The binder covered a patch of β-strands and neighbouring loops on its target, a PilZ domain protein from Paraliobacillus. This surface mixed hydrophobic side chains with a scattering of acidic ones.

Target sequence: MRYRRQESLRYQFPKPINGTFVILIDNIEQDKLHRSDAGNLQIIDLSPGGMKIGTDLDLPLDKKNYLLEISFMLGQEKVKMTGTIVWKKKRISGYYYGIEGLESEEKEQEIIDILKKLHLNEKKEEDS

Starting binder, a 64-residue minibinder: ERESQAILIFRIRRLYRRYAEQQGIDTDSDDFEDMRDAVSYALKRMPVSQLQAMKRFLRELLKQ

Backbone model:
């Protein structure tokens, strides 16, 4: 089990990154998805299989019929992760949510490559 | 027009949970959650065509 090495790829941003999300609501009986209008959120950290986000929107943890499609920019690199909420923490203003990504292994590898660059750049800045 | 892999994985997880409930399995147990995680790991390695076939299969199972 390599969970500790996967955890070391998690990257907490020095300042939260502004991003957008769409809620996808699944009607399993009719095999249909409803897409919401886009909203804003902050990305607090990123790992290959998930992220921590912040938003003022109160999302129900007990309903299992929806996904978040999340997008943000790291420089010129676009990061996109679609996933489900796995935990919720109320703050004085707004909420933090933990997101489990449901992306393919190939998409996770793209995120791994981005995370490796972020960690490498952090080391270079520490050494200068 | 096509469902993304993430949407397919999500829907497959919902369908098999519903099937497990029909079979009287405790879907709130730690054992079920472990199986869900193992299944999700496998689904992330499947091409879209196989995910689509699995979704159709599970939908047919639920009709019975």
């Amino acid at each position: 089990m390599r969970y500790r090495r996967q955890e070391s790829l998690r990257y907490q941003f020095p300042k939260p990154i502004n991003g957008t999300f769409v809620i996808l609501i699944d009607n399993i009986e009719q095999d249909k998805l409803h897409r919401s209008d886009a909203g804003n959120l902050q990305i607090i950290d990123l790992s290959p299989g998930g992220m921590k986000i912040g938003t003022d929107l109160d999302l129900p943890l007990d309903k299992k019929n929806y996904l978040l499609e999340i997008s943000f920019m790291l420089g010129q690199e676009k990061v996109k992760m679609t996933g489900t909420i796995v935990w919720k923490k109320k703050r004085i203003s707004g909420y933090y949510y933990g997101i489990e990504g449901l992306e393919s292994e190939e998409k996770e590898q793209e995120i791994i490559d981005i995370l490796k660059k972020l960690h490498l750049n952090e080391k270079k800045e520490e050494d200068s | 027009e096509r469902e993304s892999q993430a949407i397919l994985i999500f829907r497959i997880r919902r369908l098999y949970r519903r099937y497990a409930e029909q079979q009287g399995i405790d879907t709130d147990s730690d054992d079920f959650e472990d199986m869900r995680d193992a299944v999700s790991y496998a689904l992330k390695r499947m091409p879209v065509s196989q995910l689509q076939a699995m979704k159709r299969f599970l939908r047919e199972l639920l009709k019975q």

The binder's first helix lay across the target's L24, L33, L67 and L102 and reached the acidic D26 and D31. Its second helix met the target around G101 to E108, and its third approached I28, E29 and D31.

Every structure here was computed, and each effect on binding came from a calculation rather than an experiment. Each mutant was made from the best binder so far, which I'll call the baseline, and compared with it.

## Mutant 1: F10L

The binder's F10, in the first helix, nestled among the target's D26, N65, Y66, L67, T84 and L102. Applied to this binder, F10L was predicted to be detrimental to binding. Of those partners, leucine kept only L67, probably because it could not span the site as the ring had.

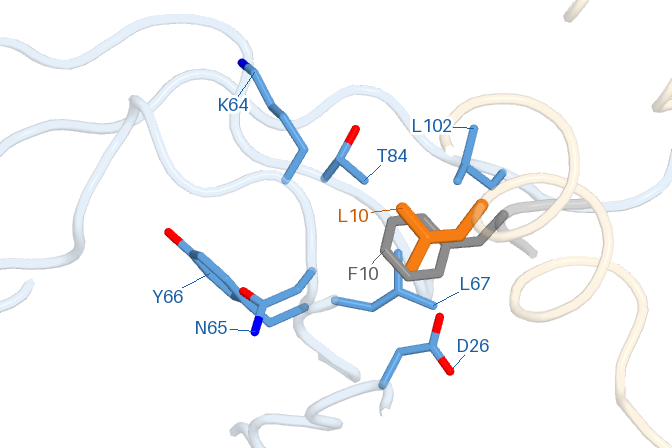
F10L, with the old side chain in gray, the new one in orange and target residues, including Y66, L67 and L102, in blue. The close-ups each come from a single predicted structure, whose polar contacts are dashed; the text goes by what most predictions agree on, which may be fewer bonds.

## Mutant 2: A6P

Near the start of the same helix, A6 rested against the target's T82 and L102. The prediction flagged A6P as an affinity gain, and it became the baseline. Proline kept both partners and added the target's E103, while the binder's Q5 reached the target's S104. A helix's first turn often accepts proline, and this compact, rigid ring may have helped seat it.

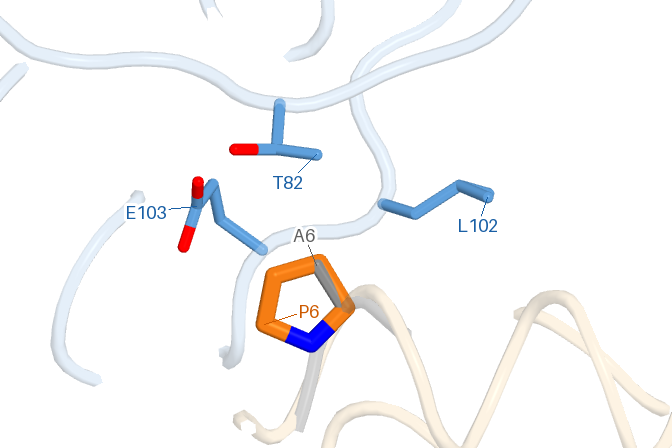
A6P beside the target's T82, L102 and E103.

## Mutant 3: Q52E

Q52, in the third helix, made no lasting contact with the target. The way I read the prediction, Q52E was a non-event for binding, and the baseline stood. Glutamate found no partner either, so the new charge was presumably too remote to matter.

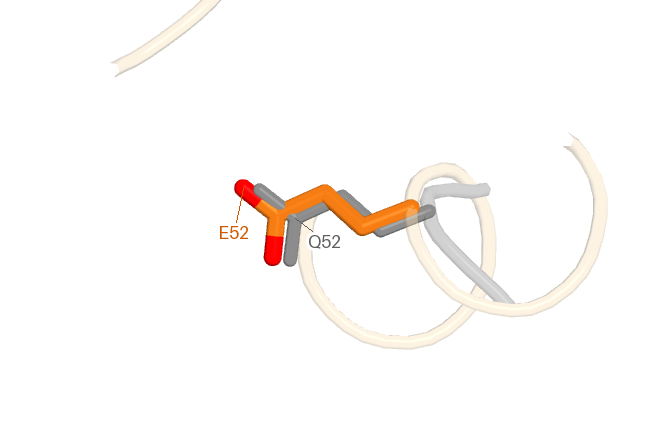
Q52E, with no target residue near enough to draw.

## Mutant 4: R11N

The first helix's R11 formed salt bridges with the target's D26 and D31 and a hydrogen bond to its K32 backbone. R11N was predicted to be neutral for binding and was not kept. Asparagine hydrogen-bonded to the target's D26 and touched I28. Meanwhile the binder's R2 picked up a salt bridge to D31, which may have compensated.

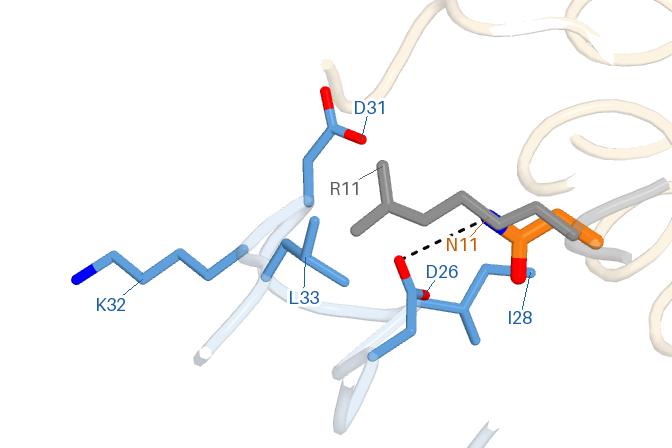
R11N among the target's D26, I28, D31 and K32.

## Mutant 5: R18E

Farther along that helix, R18 leaned on the target's I28 and paired with its E29. The calculation marked R18E as a likely no-op for affinity, so the baseline stayed. Glutamate lost both contacts, suggesting that this outlying salt bridge had contributed little.

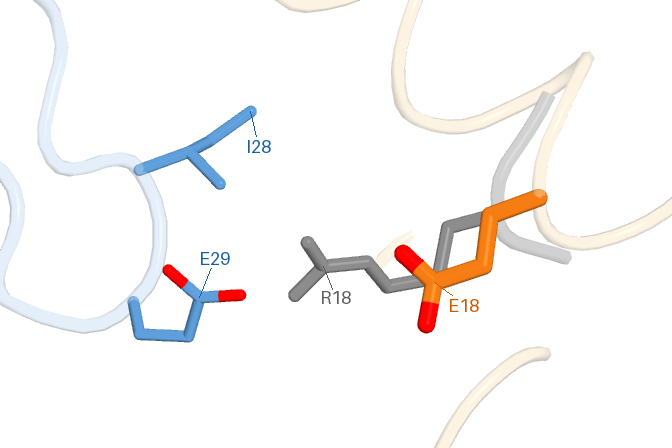
R18E near the target's I28 and E29.

## Mutant 6: R59K

From the third helix, R59 hydrogen-bonded to the target's backbone at I28 and E29 and lay against D31. As modelled, R59K made no real difference to binding and was set aside. Lysine kept the bond to I28 and formed a salt bridge with D31, so another long, positive side chain apparently served as well.

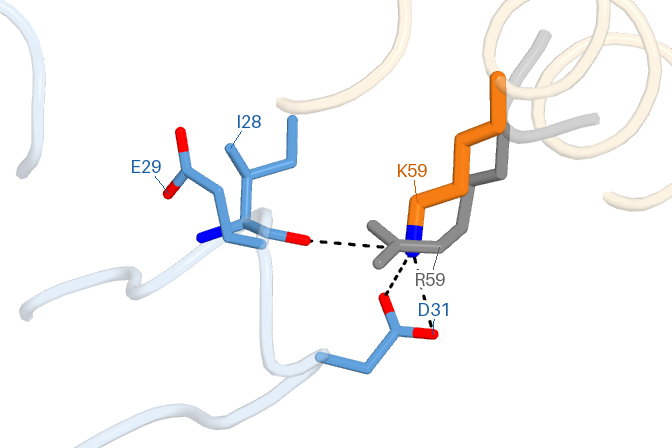
R59K facing the target's I28, E29 and D31.

## Mutant 7: R14N

Back in the first helix, R14 formed a salt bridge with the target's D26, touched I28 and N65, and hydrogen-bonded to the K64 backbone. R14N was predicted to harm binding, and the baseline held. Asparagine hydrogen-bonded to D26 and still touched I28, but lost N65 and K64. Arginine's reach and charge probably both mattered for tying these parts of the target together.

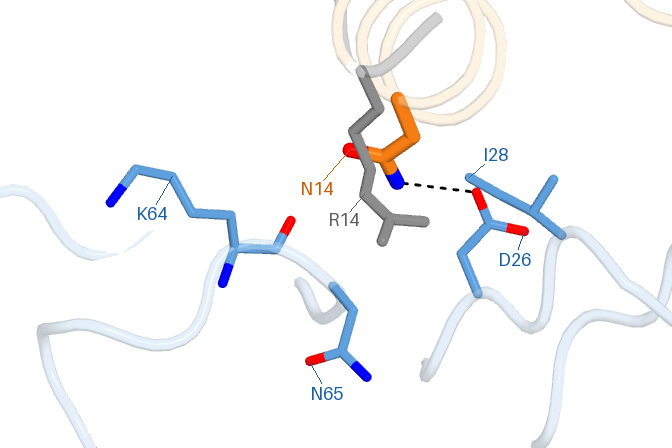
R14N with the target's D26, I28, K64 and N65.

## Mutant 8: R13H

Next door, R13 made a salt bridge with the target's E100. The computed verdict on R13H was little change in affinity, and it was not adopted. Histidine had no regular partner, but the binder's R36 took over the bridge to E100, perhaps covering the loss.

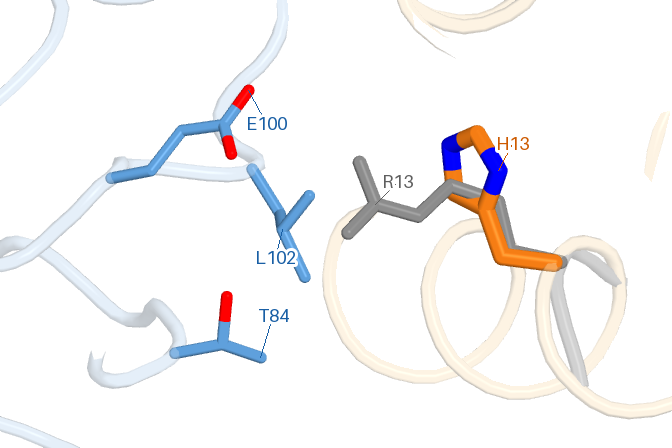
R13H near the target's T84, E100 and L102.

## Mutant 9: F10W

The baseline still had F10 seated among the target's D26, N65, Y66, L67, T84 and L102. As I read the model, F10W was a large loss for binding and was dropped. Tryptophan kept most of those neighbours, trading T84 for the target's L33, while the binder's I9 came away from L102. With leucine also unfavourable, I inferred that the site suited phenylalanine's particular size and shape.

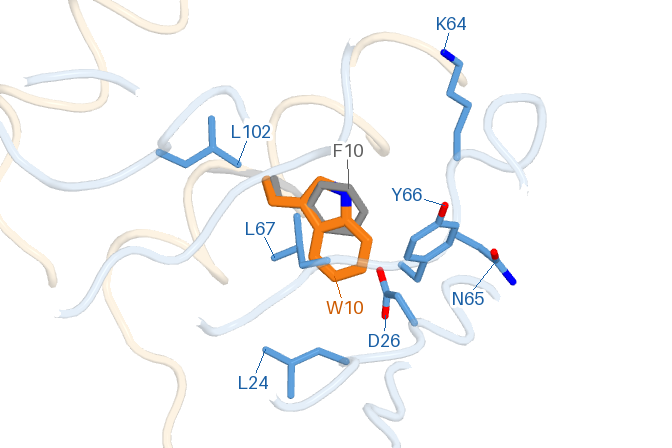
W10 replacing F10 amid the target's D26, N65, Y66, L67 and L102.

## Mutant 10: P6L

The baseline's P6 sat against the target's T82, L102 and E103. In this binder, P6L was predicted to be severely detrimental to binding, so proline stayed. Leucine touched the very same residues, so the partners alone did not explain the result. The binder's Q5 and I7 lost the target's S104 and L24, respectively, hinting that the start of the helix had shifted.

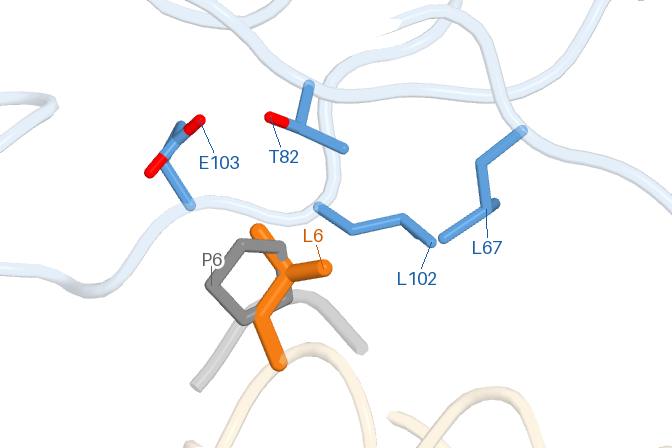
P6L beside the target's T82, L102 and E103.

## Mutant 11: S40T

S40, in the second helix, had no consistent contact with the target. S40T was flagged as a predicted affinity gain and joined A6P in the new baseline. Threonine only grazed the target's E100 and L102. Its extra methyl group may have filled a small gap, though such faint contact was a thin explanation.

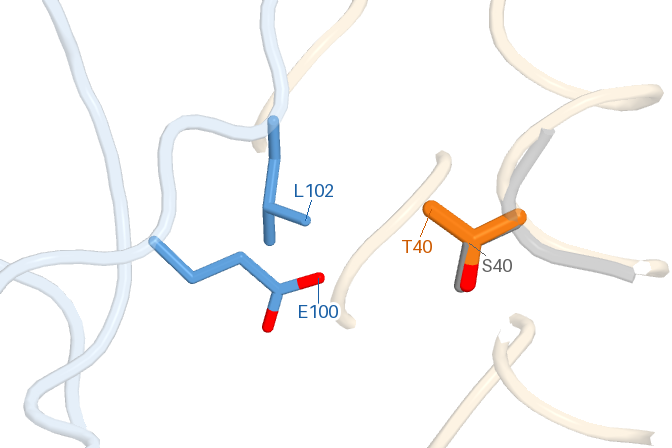
S40T near the target's E100 and L102.

## Mutant 12: I7T

The first helix's I7 lay on the target's hydrophobic L24 and L33. I took I7T to be a non-event for predicted binding, and the baseline was unchanged. Threonine kept the target's L33 and exchanged L24 for L67. Being branched like isoleucine, it may have preserved enough of the fit despite its hydroxyl group.

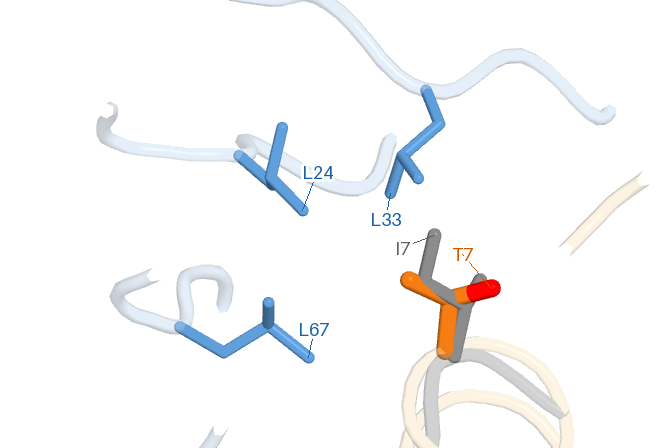
I7T against the target's L24, L33 and L67.

## Mutant 13: R13E

The binder's R13 was still paired with the target's E100. Reversing its charge with R13E was predicted to be neutral for binding, and arginine was retained. Glutamate did not engage the target, and the binder's R36 again stepped in at E100. Together with the histidine result, this suggested that R13 was dispensable when another arginine could stand in.

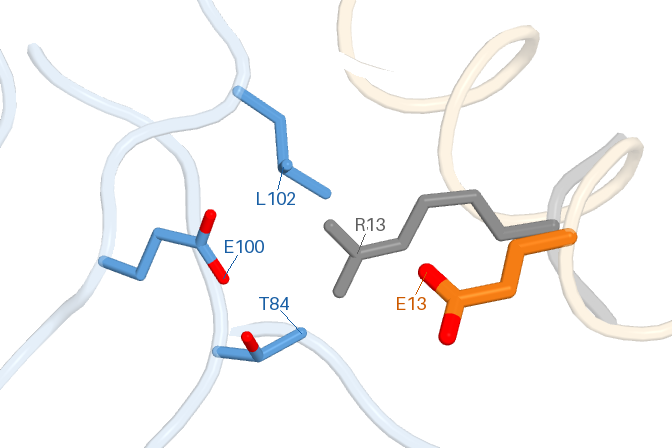
R13E near the target's T84, E100 and L102.

## Mutant 14: E33R

The binder's E33, in the second helix, had no persistent partner on the target. E33R registered as a probable no-op for computed affinity and was not carried forward. Arginine found no partner either, which likely explains why the charge reversal went unnoticed.

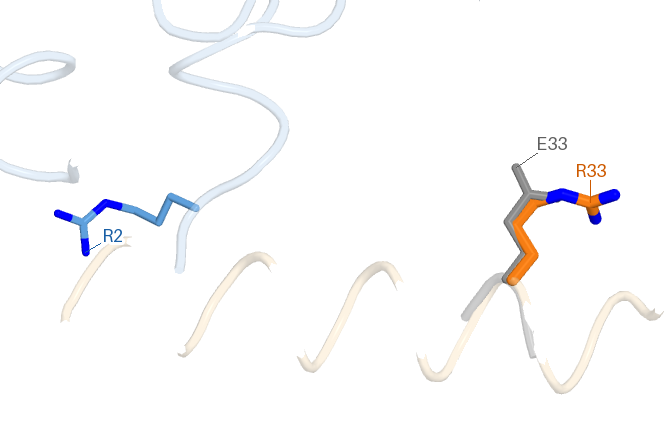
The binder's E33R, with the target's R2 drawn nearby.

## Mutant 15: P6F

P6, at the head of the first helix, still touched the target's T82, L102 and E103. On the model's evidence, P6F was a loss for binding, and proline stayed. Phenylalanine kept T82 and L102, gave up E103, and reached the target's L24 and L67, while the binder's I7 lost L24. It may have crowded its neighbour. Yet the smaller leucine had fared worse, so proline's advantage probably involved backbone geometry as well as compactness.

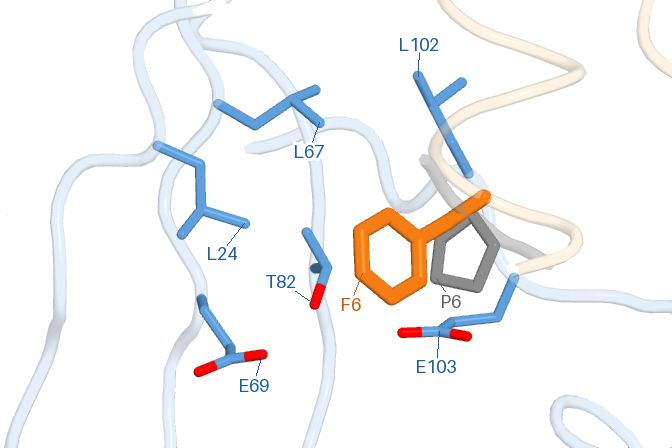
P6F among the target's L24, L67, T82, L102 and E103.

## Mutant 16: K55R

K55, in the third helix, formed a salt bridge with the target's D31. K55R was expected to leave binding about the same, and the baseline stood. Arginine made the same bridge, so either positive side chain seemed adequate.

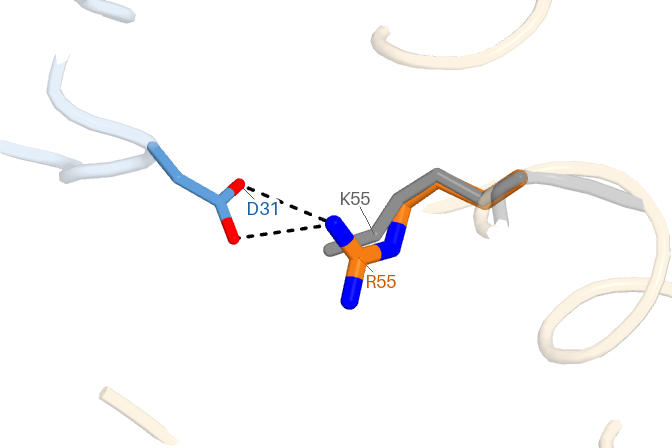
K55R opposite the target's D31.

## Mutant 17: R59P

The binder's R59 still reached the target's I28 and E29 backbone and brushed D31. The prediction flagged R59P as an affinity loss, and it was discarded. Proline lost all these contacts. Unlike lysine, it could donate no hydrogen bond, and this far into a helix it may also have distorted the binder's backbone.

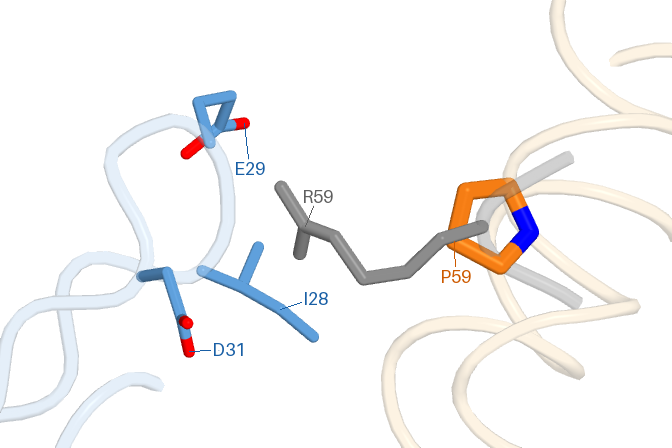
R59P near the target's I28, E29 and D31.

## Mutant 18: I9F

I9, in the first helix, rested on the target's L102. The way I saw the prediction, I9F was a heavy loss for binding, so isoleucine remained. The ring touched the target's L102, E103 and S104, but the binder's R14 lost a hydrogen bond to the target's D26 backbone, and its L15 left the target's I28. The added bulk may have levered the helix out of position.

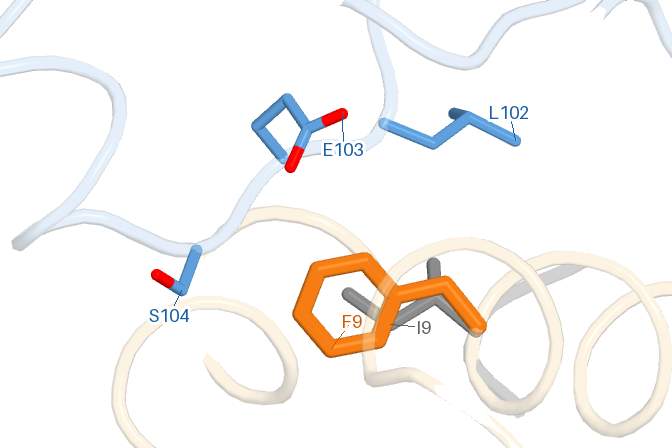
I9F against the target's L102, E103 and S104.

## Mutant 19: E33L

The binder's E33 remained out of regular contact with the target. Applied here, E33L was predicted to be neutral for binding and was not kept. Leucine, like arginine, engaged nothing on the target, consistent with a position outside the interface.

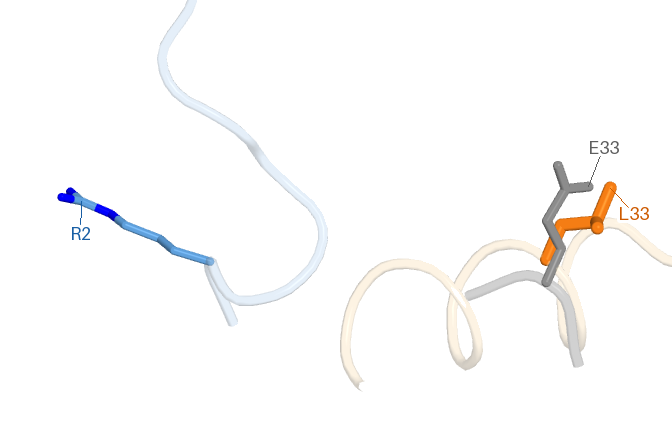
The binder's E33L, shown with the target's R2.

## The design and its target

The best design carried A6P+S40T. It was predicted to bind better than the starting binder, and its interface was modelled with confidence.

Final sequence: ERESQPILIFRIRRLYRRYAEQQGIDTDSDDFEDMRDAVTYALKRMPVSQLQAMKRFLRELLKQ

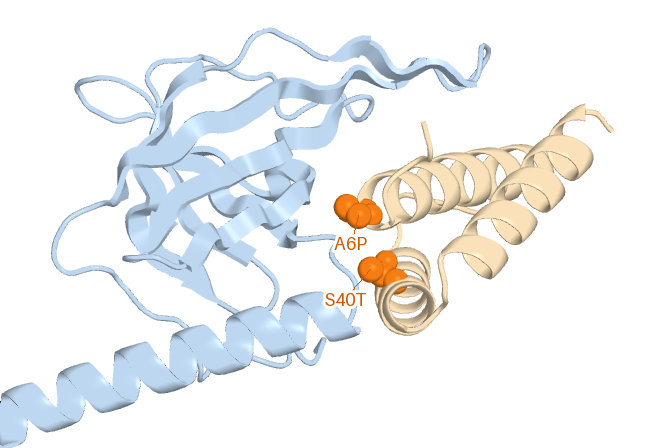
The final complex, with the target in pale blue, the binder in pale orange and the side chains changed by A6P+S40T as orange spheres.

So what did this target want? The predictions favored a closely fitted first helix. That meant phenylalanine at binder position 10, against the target's Y66, L67 and L102, and proline at 6, beside its T82 and L102. Isoleucine was preferred to an aromatic ring at 9, while 7 accepted either isoleucine or threonine. In the second helix, they favored threonine over serine at 40. The binder's K44 also made extensive contact with the target between G101 and E108, but was never mutated, so its importance remained untested.

Among charged positions, the predictions favored arginine at binder position 14, reaching the target's D26 and K64 backbone, and arginine or lysine at 55 and 59, near its D31. Salt bridges from binder positions 11, 13 and 18 could each be given up singly, and the changes tried at 33 and 52 mattered little.

The substitutions to avoid, by these predictions, were leucine or tryptophan at 10, leucine or phenylalanine at 6, phenylalanine at 9, asparagine at 14 and proline at 59. Touching more of this target did not guarantee better predicted binding, and fit appeared to matter more than bulk.